# Side-chain replacements in a minibinder against a DUF1844 protein

The target is a DUF1844 domain-containing protein from Actinomycetota.

Target sequence: MSSFWTPSGEHEISRDSGDAPPPNPVPDFNGETDVDPETSAAMEQQLREAQDQLLSVPAGQIVANHVIGLFELAALHLRVDPPNLDEARLPIDAMGVLVEQLGDQLSEHQTLAAALQQIRLAYVEVQNEVLGDSDEEISD

Starting binder sequence: SPSLREQRRRQLITIIRRFISFLRRLVERLRREMRRSGGGSSSIVASYIREIEIYIEILKELLASL

This is the structural model for those sequences.
Amino acid sequence: MSSFWTPSGEHEISRDSGDAPPPNPVPDFNGETDVDPETSAAMEQQLREAQDQLLSVPAGQIVANHVIGLFELAALHLRVDPPNLDEARLPIDAMGVLVEQLGDQLSEHQTLAAALQQIRLAYVEVQNEVLGDSDEEISD
Amino acid sequence: SPSLREQRRRQLITIIRRFISFLRRLVERLRREMRRSGGGSSSIVASYIREIEIYIEILKELLASL
């Protein structure tokens, strides 16, 4: 397995951090370099700025965003026709681990815990409908 | 019972609205940090904001289905 996880073929990030004034927009289509130095330096500066911007956000907010994503993924799988219980189970279980283990380290922990309870109930209700059980549990 | 179903629906509405509010605040925080960098936004942060905005749209669709 090669280690080629570059986001794009034209944007390698293996270069060191350089200052990025773009002194000359001379095209390099006649050059023999793949990327001119000023474009490469500008990309590296933008990456460092993006890293700093993300690092300025408390990790509990970033992780909470991802937990909301797990809730949404589970909800989507439960809503499709026919419901995909197998694909809904993993995001529900992942959400449960994060909510239960991290507690108030998560931003919005109380809301996330309530959402976990609701998606677990929804899973059981869909499971009962798929197995032919009564819908009376939903009406209760 | 109808009251339990309605209570659960109201809880879901509250949860989803709180998620939308939180995600909007996160987007605004990221946009503010991008503006402090001189307006030159990295494609990484802009792409992350777009993913959060997709999460918001999914939540709005879930809300509409209730």

All structures and binding effects here are model predictions, and experiments might show something different.

## The middle of the helical interface

The first mutant of the starting design, F22→H with V45→I, is predicted to bind worse. In the parent, F22 on the binder's first helix rests against target Q61, A64, I68, S107 and E108, while V45 on the second meets target A50 and Q53. Histidine is more polar and isoleucine bulkier, but the mutant has no reliable placement on the target to show which matters.

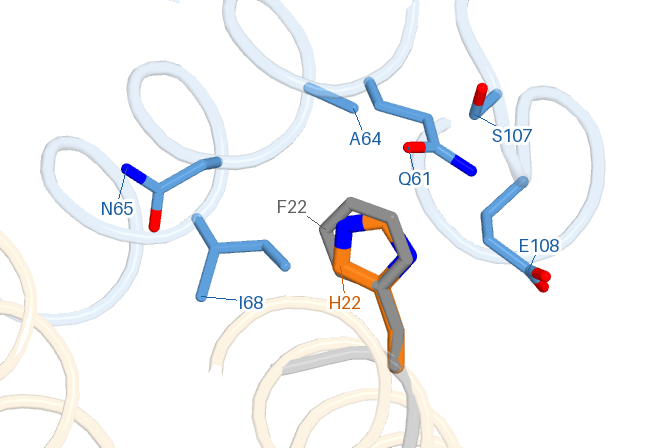
F22→H near target Q61, A64, I68 and E108, with the old side chain gray, the new one orange and target residues blue. Each close-up shows one of several predicted models, with close polar atoms joined by dashes; some don't hold up in repeat predictions, and the text doesn't count them.

Combining S1→P, F19→Q and L23→F gives a large predicted loss. Binder S1 has no lasting contact, but F19 lies against target I68, F71, T111, L112 and A115, and L23 touches target N65 and I68. The mutant's binding mode is uncertain. Glutamine may suit that largely nonpolar patch poorly, or the new ring at 23 may crowd it.

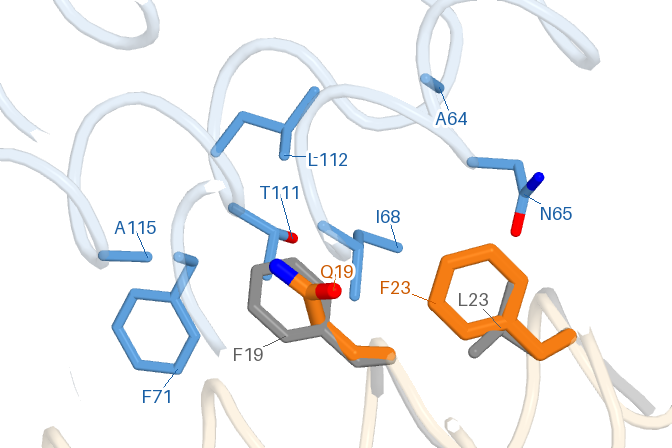
F19→Q and L23→F laid onto the parent's pose, near target N65, I68, F71 and L112.

L30→Q, Y48→R and Y55→F together rank far lower. Binder L30 only grazes target L54 and V57. Y48 packs against target L54, I62 and H66 and hydrogen-bonds to N65, while binder Y55 covers target N65, G69 and E72. No dependable complex emerges, so the cost of bringing a charge beside nonpolar L54 and I62 is only a plausible explanation.

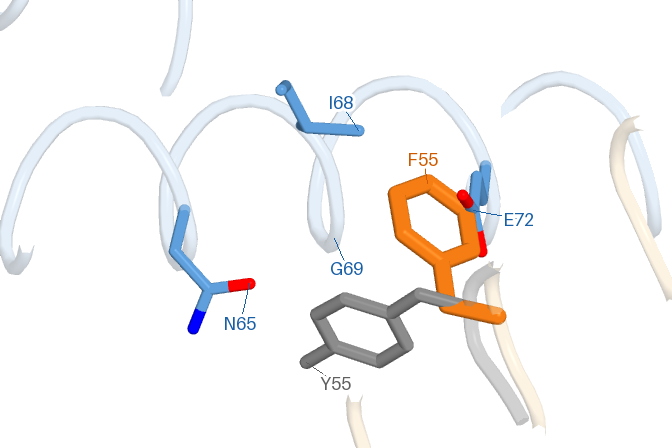
Y55→F laid onto the parent's pose, beside target N65, I68, G69 and E72.

F19→Y with Y55→F is predicted to impair binding severely, again leaving the placement unresolved. The pair merely adds a hydroxyl to one ring and removes it from another. The patch around target I68, F71 and L112 may not accommodate a polar tip at binder position 19, although Y55→F could also be responsible.

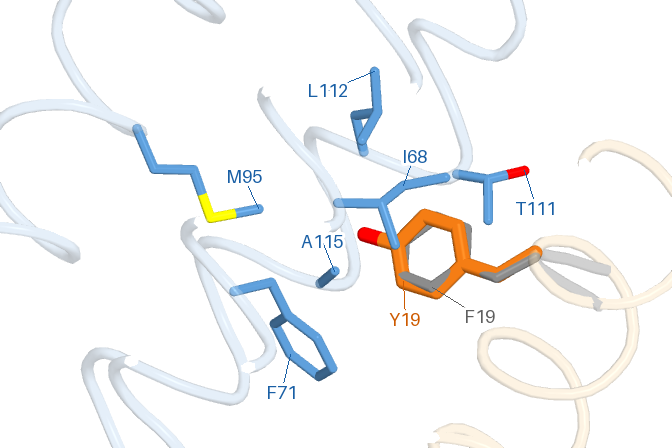
F19→Y laid onto the parent's pose, among target I68, F71, M95, L112 and A115.

R18→K, R29→S and A46→G are predicted to be tolerated, ranking about level with the parent, which is kept. Binder K18 retains the contact with target T111, and binder position 46 has no stable partner before or after. Serine at 29 gives up arginine's hydrogen bond to the target S56 backbone and its packing on V57 and P58, which suggests that these contacts are dispensable here.

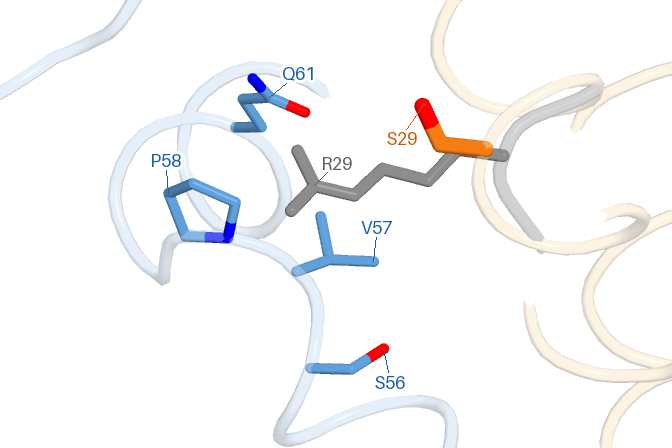
R29→S beside target S56, V57, P58 and Q61.

The mutant with R8→N and Y55→M ranks higher and becomes the parent. Binder M55 still touches target N65 and E72 but trades G69 for I68, perhaps because a flexible chain fits this helical surface better than a ring. Binder N8 loses arginine's salt bridge to target E125 and hydrogen bond to Q118, so those are apparently not essential. The credit cannot be divided between the replacements.

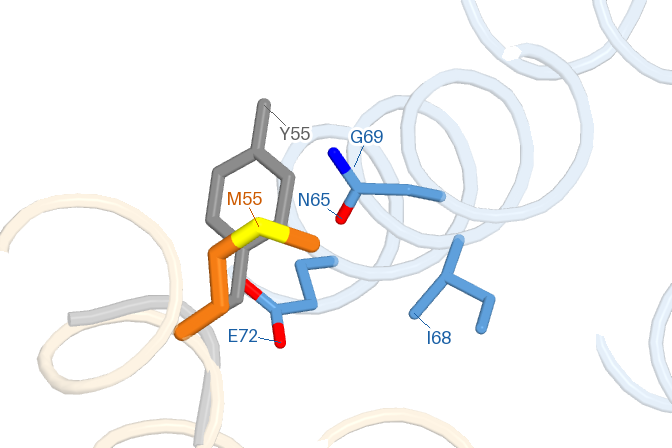
Y55→M against target N65, I68, G69 and E72.

F19→A with S37→N is predicted to be very damaging. Alanine only brushes target I68, abandoning the ring's contacts with F71, T111, L112 and A115. Binder N37 touches target Q53 but lacks serine's hydrogen bond to it. The uncovered hydrophobic patch seems the likelier cause, though both replacements may contribute.

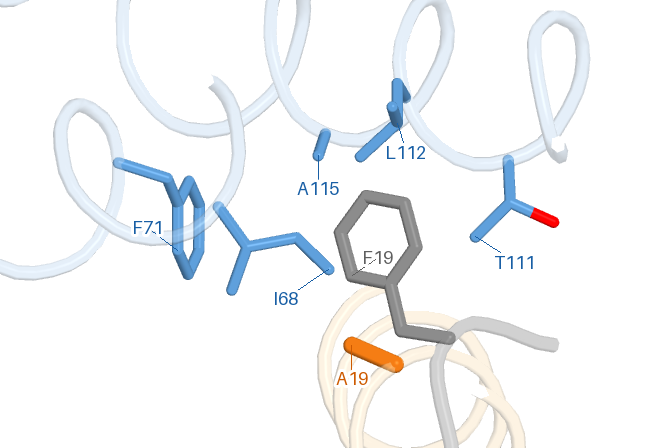
F19→A facing target I68, F71, T111, L112 and A115.

A predicted gain follows from F19→M, S42→N and S43→K, and all are carried forward. Binder M19 keeps the nonpolar partners I68, F71 and L112 on the target while letting go of T111 and A115. Neither serine had a lasting contact. Now N42, in the binder's loop, hydrogen-bonds to the side chain and backbone of target Q46 and touches A50, and the backbone of binder K43 also bonds to Q46. This new attachment may explain the gain, so methionine is not necessarily better than phenylalanine.

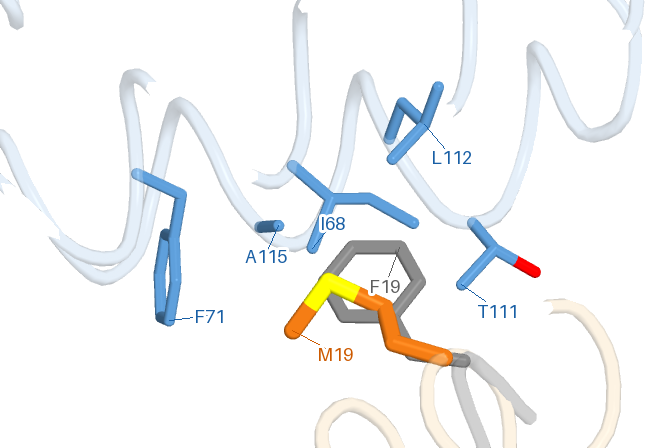
F19→M beside target I68, F71, T111, L112 and A115.

With F22→Q and M55→V, the binder is predicted to bind far worse. Glutamine at 22 gains a hydrogen bond to the target S107 backbone but leaves Q61 and A64. Valine at 55 reaches only target E72, losing N65 and I68. Both replacements thin the packing on the same target helix, and the new bond does not appear to compensate.

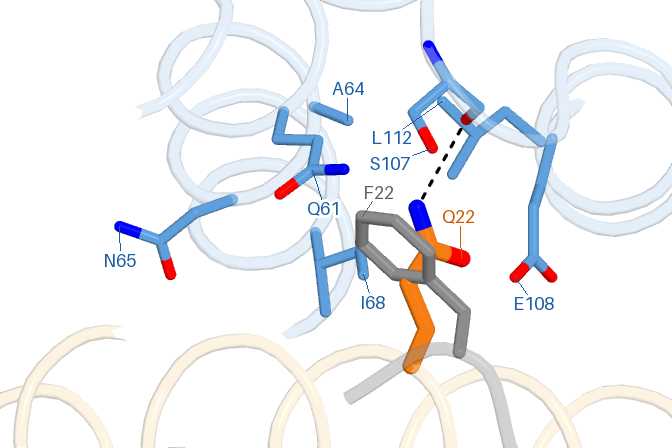
F22→Q among target Q61, A64, I68, S107 and E108.

## The flanks around target Q118 and Q53

L12→E with M34→G makes little predicted difference and is not kept. Binder position 12 slips from packing against target Q118 to hardly reaching it, and position 34 does the same at target Q53. Binder S37 also loses its hydrogen bond to Q53. These contacts with polar side chains seem to contribute little.

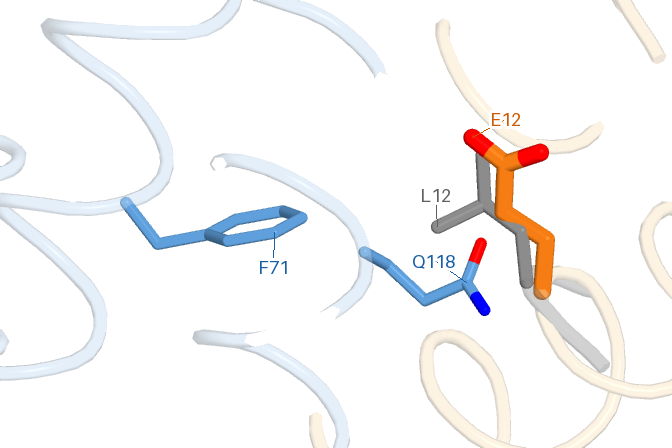
L12→E near target F71 and Q118.

M34→Q and R50→E also leave the ranking about the same, and the parent stands. Binder Q34 makes only marginal contact with target Q53, where methionine packed. Binder position 50 has no persistent partner with either charge, which probably explains why the reversal is tolerated.

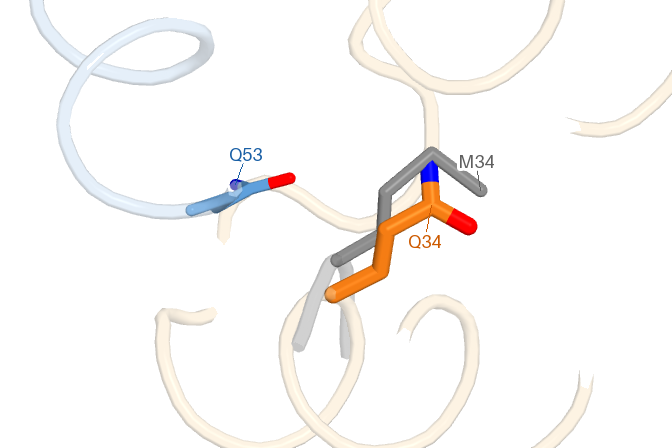
M34→Q next to target Q53.

The mutant carrying L30→Q, E33→Q and L62→K ranks far lower. Binder Q30 gains hydrogen bonds to target Q53, and Q33 keeps glutamate's bond to target S56. Binder K62 loses leucine's contact with target R79, possibly through repulsion between like charges. Removing leucines could also weaken the binder's own helical packing, a cost that added polar contacts would not necessarily offset.

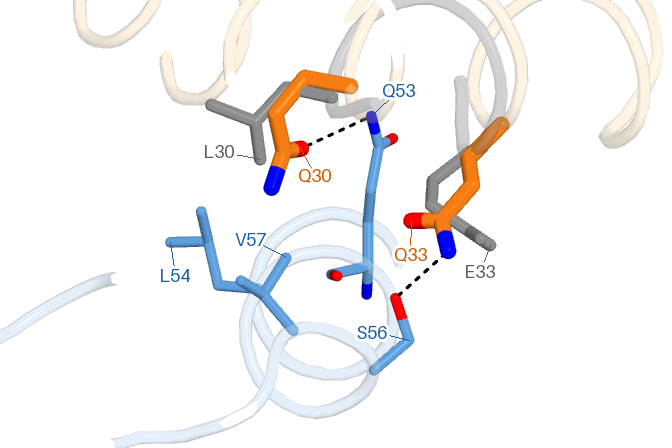
E33→Q and L30→Q beside target Q53, L54, S56 and V57.

E33→L, V45→L and I58→F are predicted to be neutral overall and are not adopted. Binder L33 stays on target Q53 but loses the hydrogen bond to S56, and L45 keeps target Q53 while leaving A50. The ring at binder position 58 extends from target E72 to A75 and L76. Gains and losses may cancel, or each may be small.

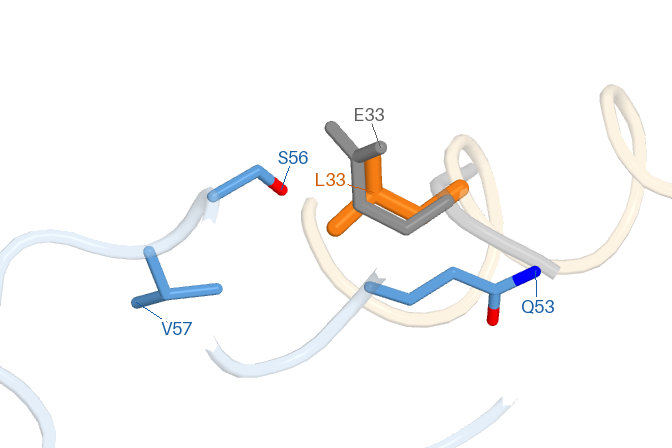
E33→L near target Q53, S56 and V57.

Shortening two side chains with L30→S and I58→A is predicted to impair binding. Binder S30 forms a backbone hydrogen bond to target Q53, but A58 scarcely reaches target E72, on which isoleucine rested. Binder M19 also loses target L112, and binder R29 loses target P58. Such scattered changes suggest that the smaller residues let the helices shift.

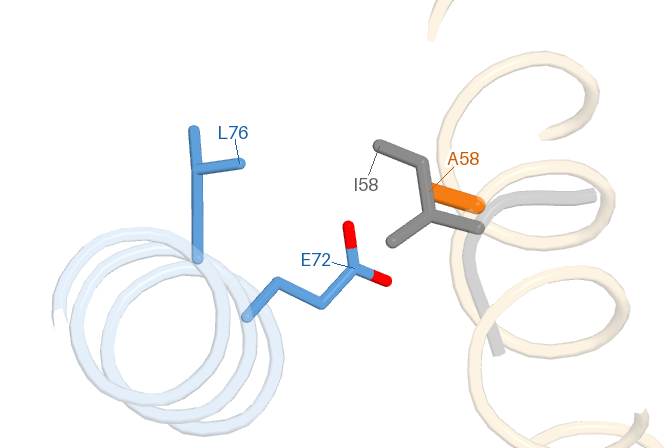
I58→A facing target E72 and L76.

## The central helix and the edges of the site

R29→S, S37→N and M55→F give a predicted loss. Binder S29 again has no stable contact, and N37 lacks serine's hydrogen bond to target Q53. F55 sits on target N65, G69 and E72, as tyrosine did, giving up methionine's contact with I68. Since R29→S was tolerated earlier, as was losing the S37 bond, the ring is the leading suspect, though it is not tested alone.

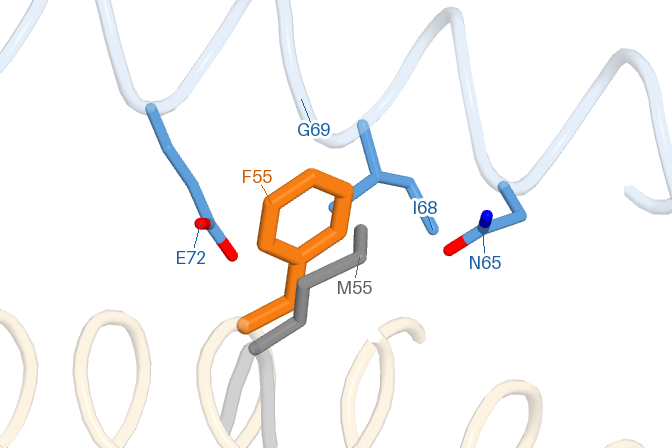
M55→F against target N65, I68, G69 and E72.

Predicted binding is essentially unchanged by Q11→L with R50→Y, so the parent remains. Leucine cannot form the hydrogen bond that binder Q11 makes to target Q118, and it only skims that residue. Binder position 50 still has no steady partner. The bond to Q118 therefore looks optional.

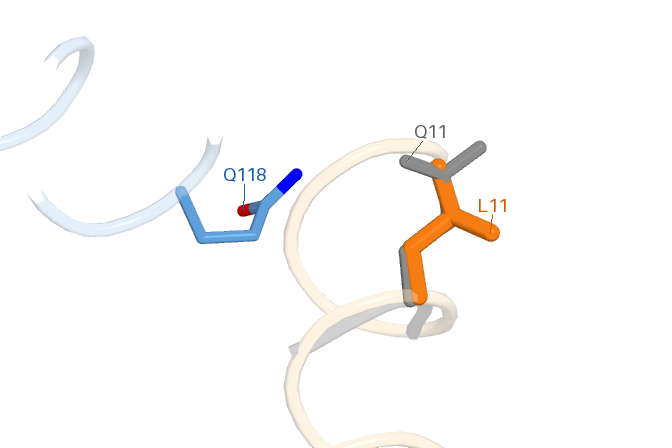
Q11→L beside target Q118.

L30→R, M34→Q and L59→Y are predicted to be highly damaging, and the mutant cannot be placed with confidence. In the parent, binder L59 fits against target F71 and E72, L30 lies near target L54 and V57, and M34 touches target Q53. M34→Q was tolerated before, which points toward a charge in nonpolar surroundings at 30 or an oversized ring at 59.

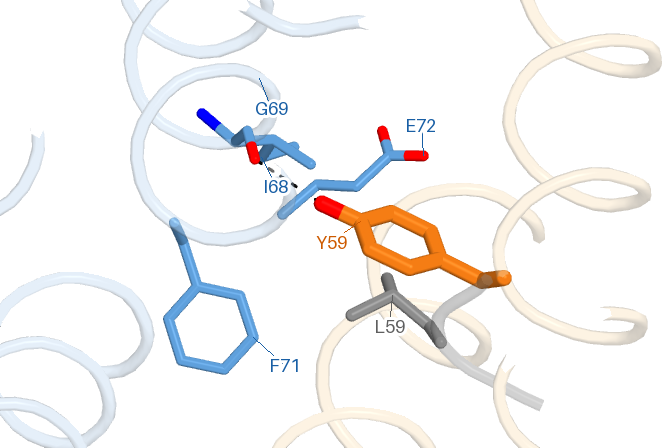
L59→Y near target I68, G69, F71 and E72.

Q11→E with E33→A is predicted to improve binding greatly, making this mutant the parent. Binder E11 keeps the hydrogen bond to target Q118. A33 still touches target Q53, but the bonds from binder positions 33 and 29 to target S56 disappear, while binder L30 now packs against target V57. Alanine favors helices and may let the surfaces settle closer. Still, the contacts do not account for so large a gain, and neither replacement is isolated.

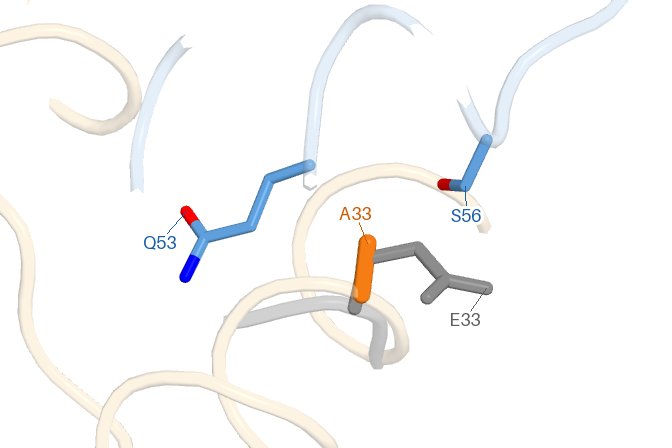
E33→A beside target Q53 and S56.

N42→Y with S65→D ranks far below the parent. Binder Y42 lies against target Q46, L47 and A50 but loses asparagine's hydrogen bonds to Q46, and nearby binder I44 comes away from L47 and A50. Binder D65 turns serine's hydrogen bond with target R79 into a salt bridge. That pairing looks favorable, so disruption around the loop is the more likely cause.

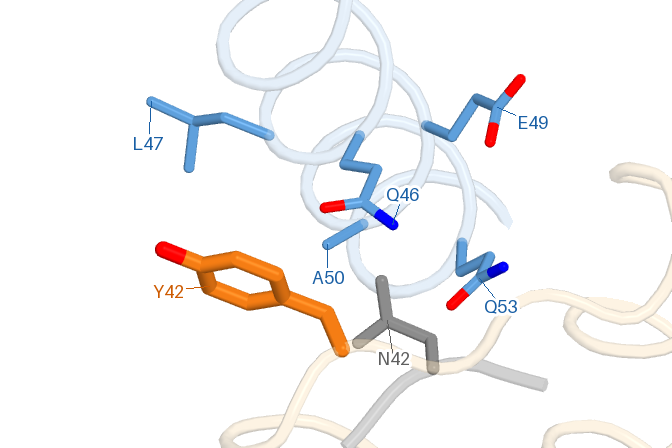
N42→Y among target Q46, L47, E49, A50 and Q53.

## The assembled interface

The best design carries R8→N, Q11→E, F19→M, E33→A, S42→N, S43→K and Y55→M. It ranks far above the starting design, and its predicted interface is confident.

Final binder sequence: SPSLREQNRRELITIIRRMISFLRRLVERLRRAMRRSGGGSNKIVASYIREIEIMIEILKELLASL

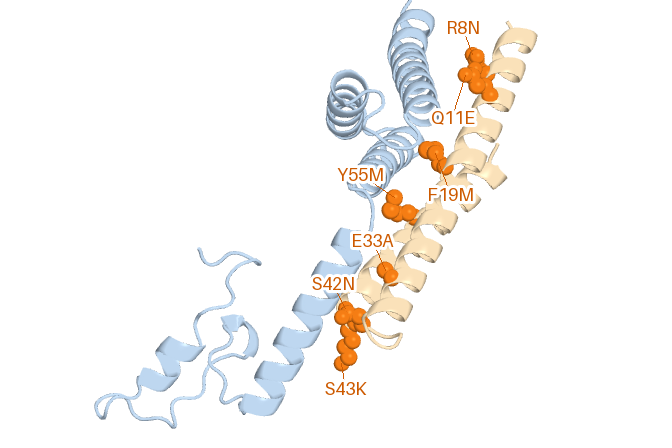
The whole final complex, with the target pale blue, the binder pale orange and side chains that differ from the start as orange spheres.

The predictions favor nonpolar packing around target I68, F71 and L112. Binder position 19 does well with methionine or phenylalanine, whereas mutants with alanine, glutamine or tyrosine there rank far lower. Phenylalanine is preferred to histidine or glutamine at 22, and methionine to a ring or valine at 55. Binder L23, Y48 and L59 complete this surface, and position 58 tolerates a large hydrophobic residue. Because replacements come in groups, these preferences remain inferences.

Toward the edges, the predictions favor an asparagine at binder position 42 that hydrogen-bonds to target Q46, and alanine at 33 together with glutamate at 11. Leucine is best retained at 30 and probably at 62, since every mutant with a polar residue at either ranks lower. Binder positions 12, 34 and 50 appear permissive. The main thing to avoid is giving up hydrophobic packing or the attachment at target Q46 in exchange for a hydrogen bond or salt bridge elsewhere.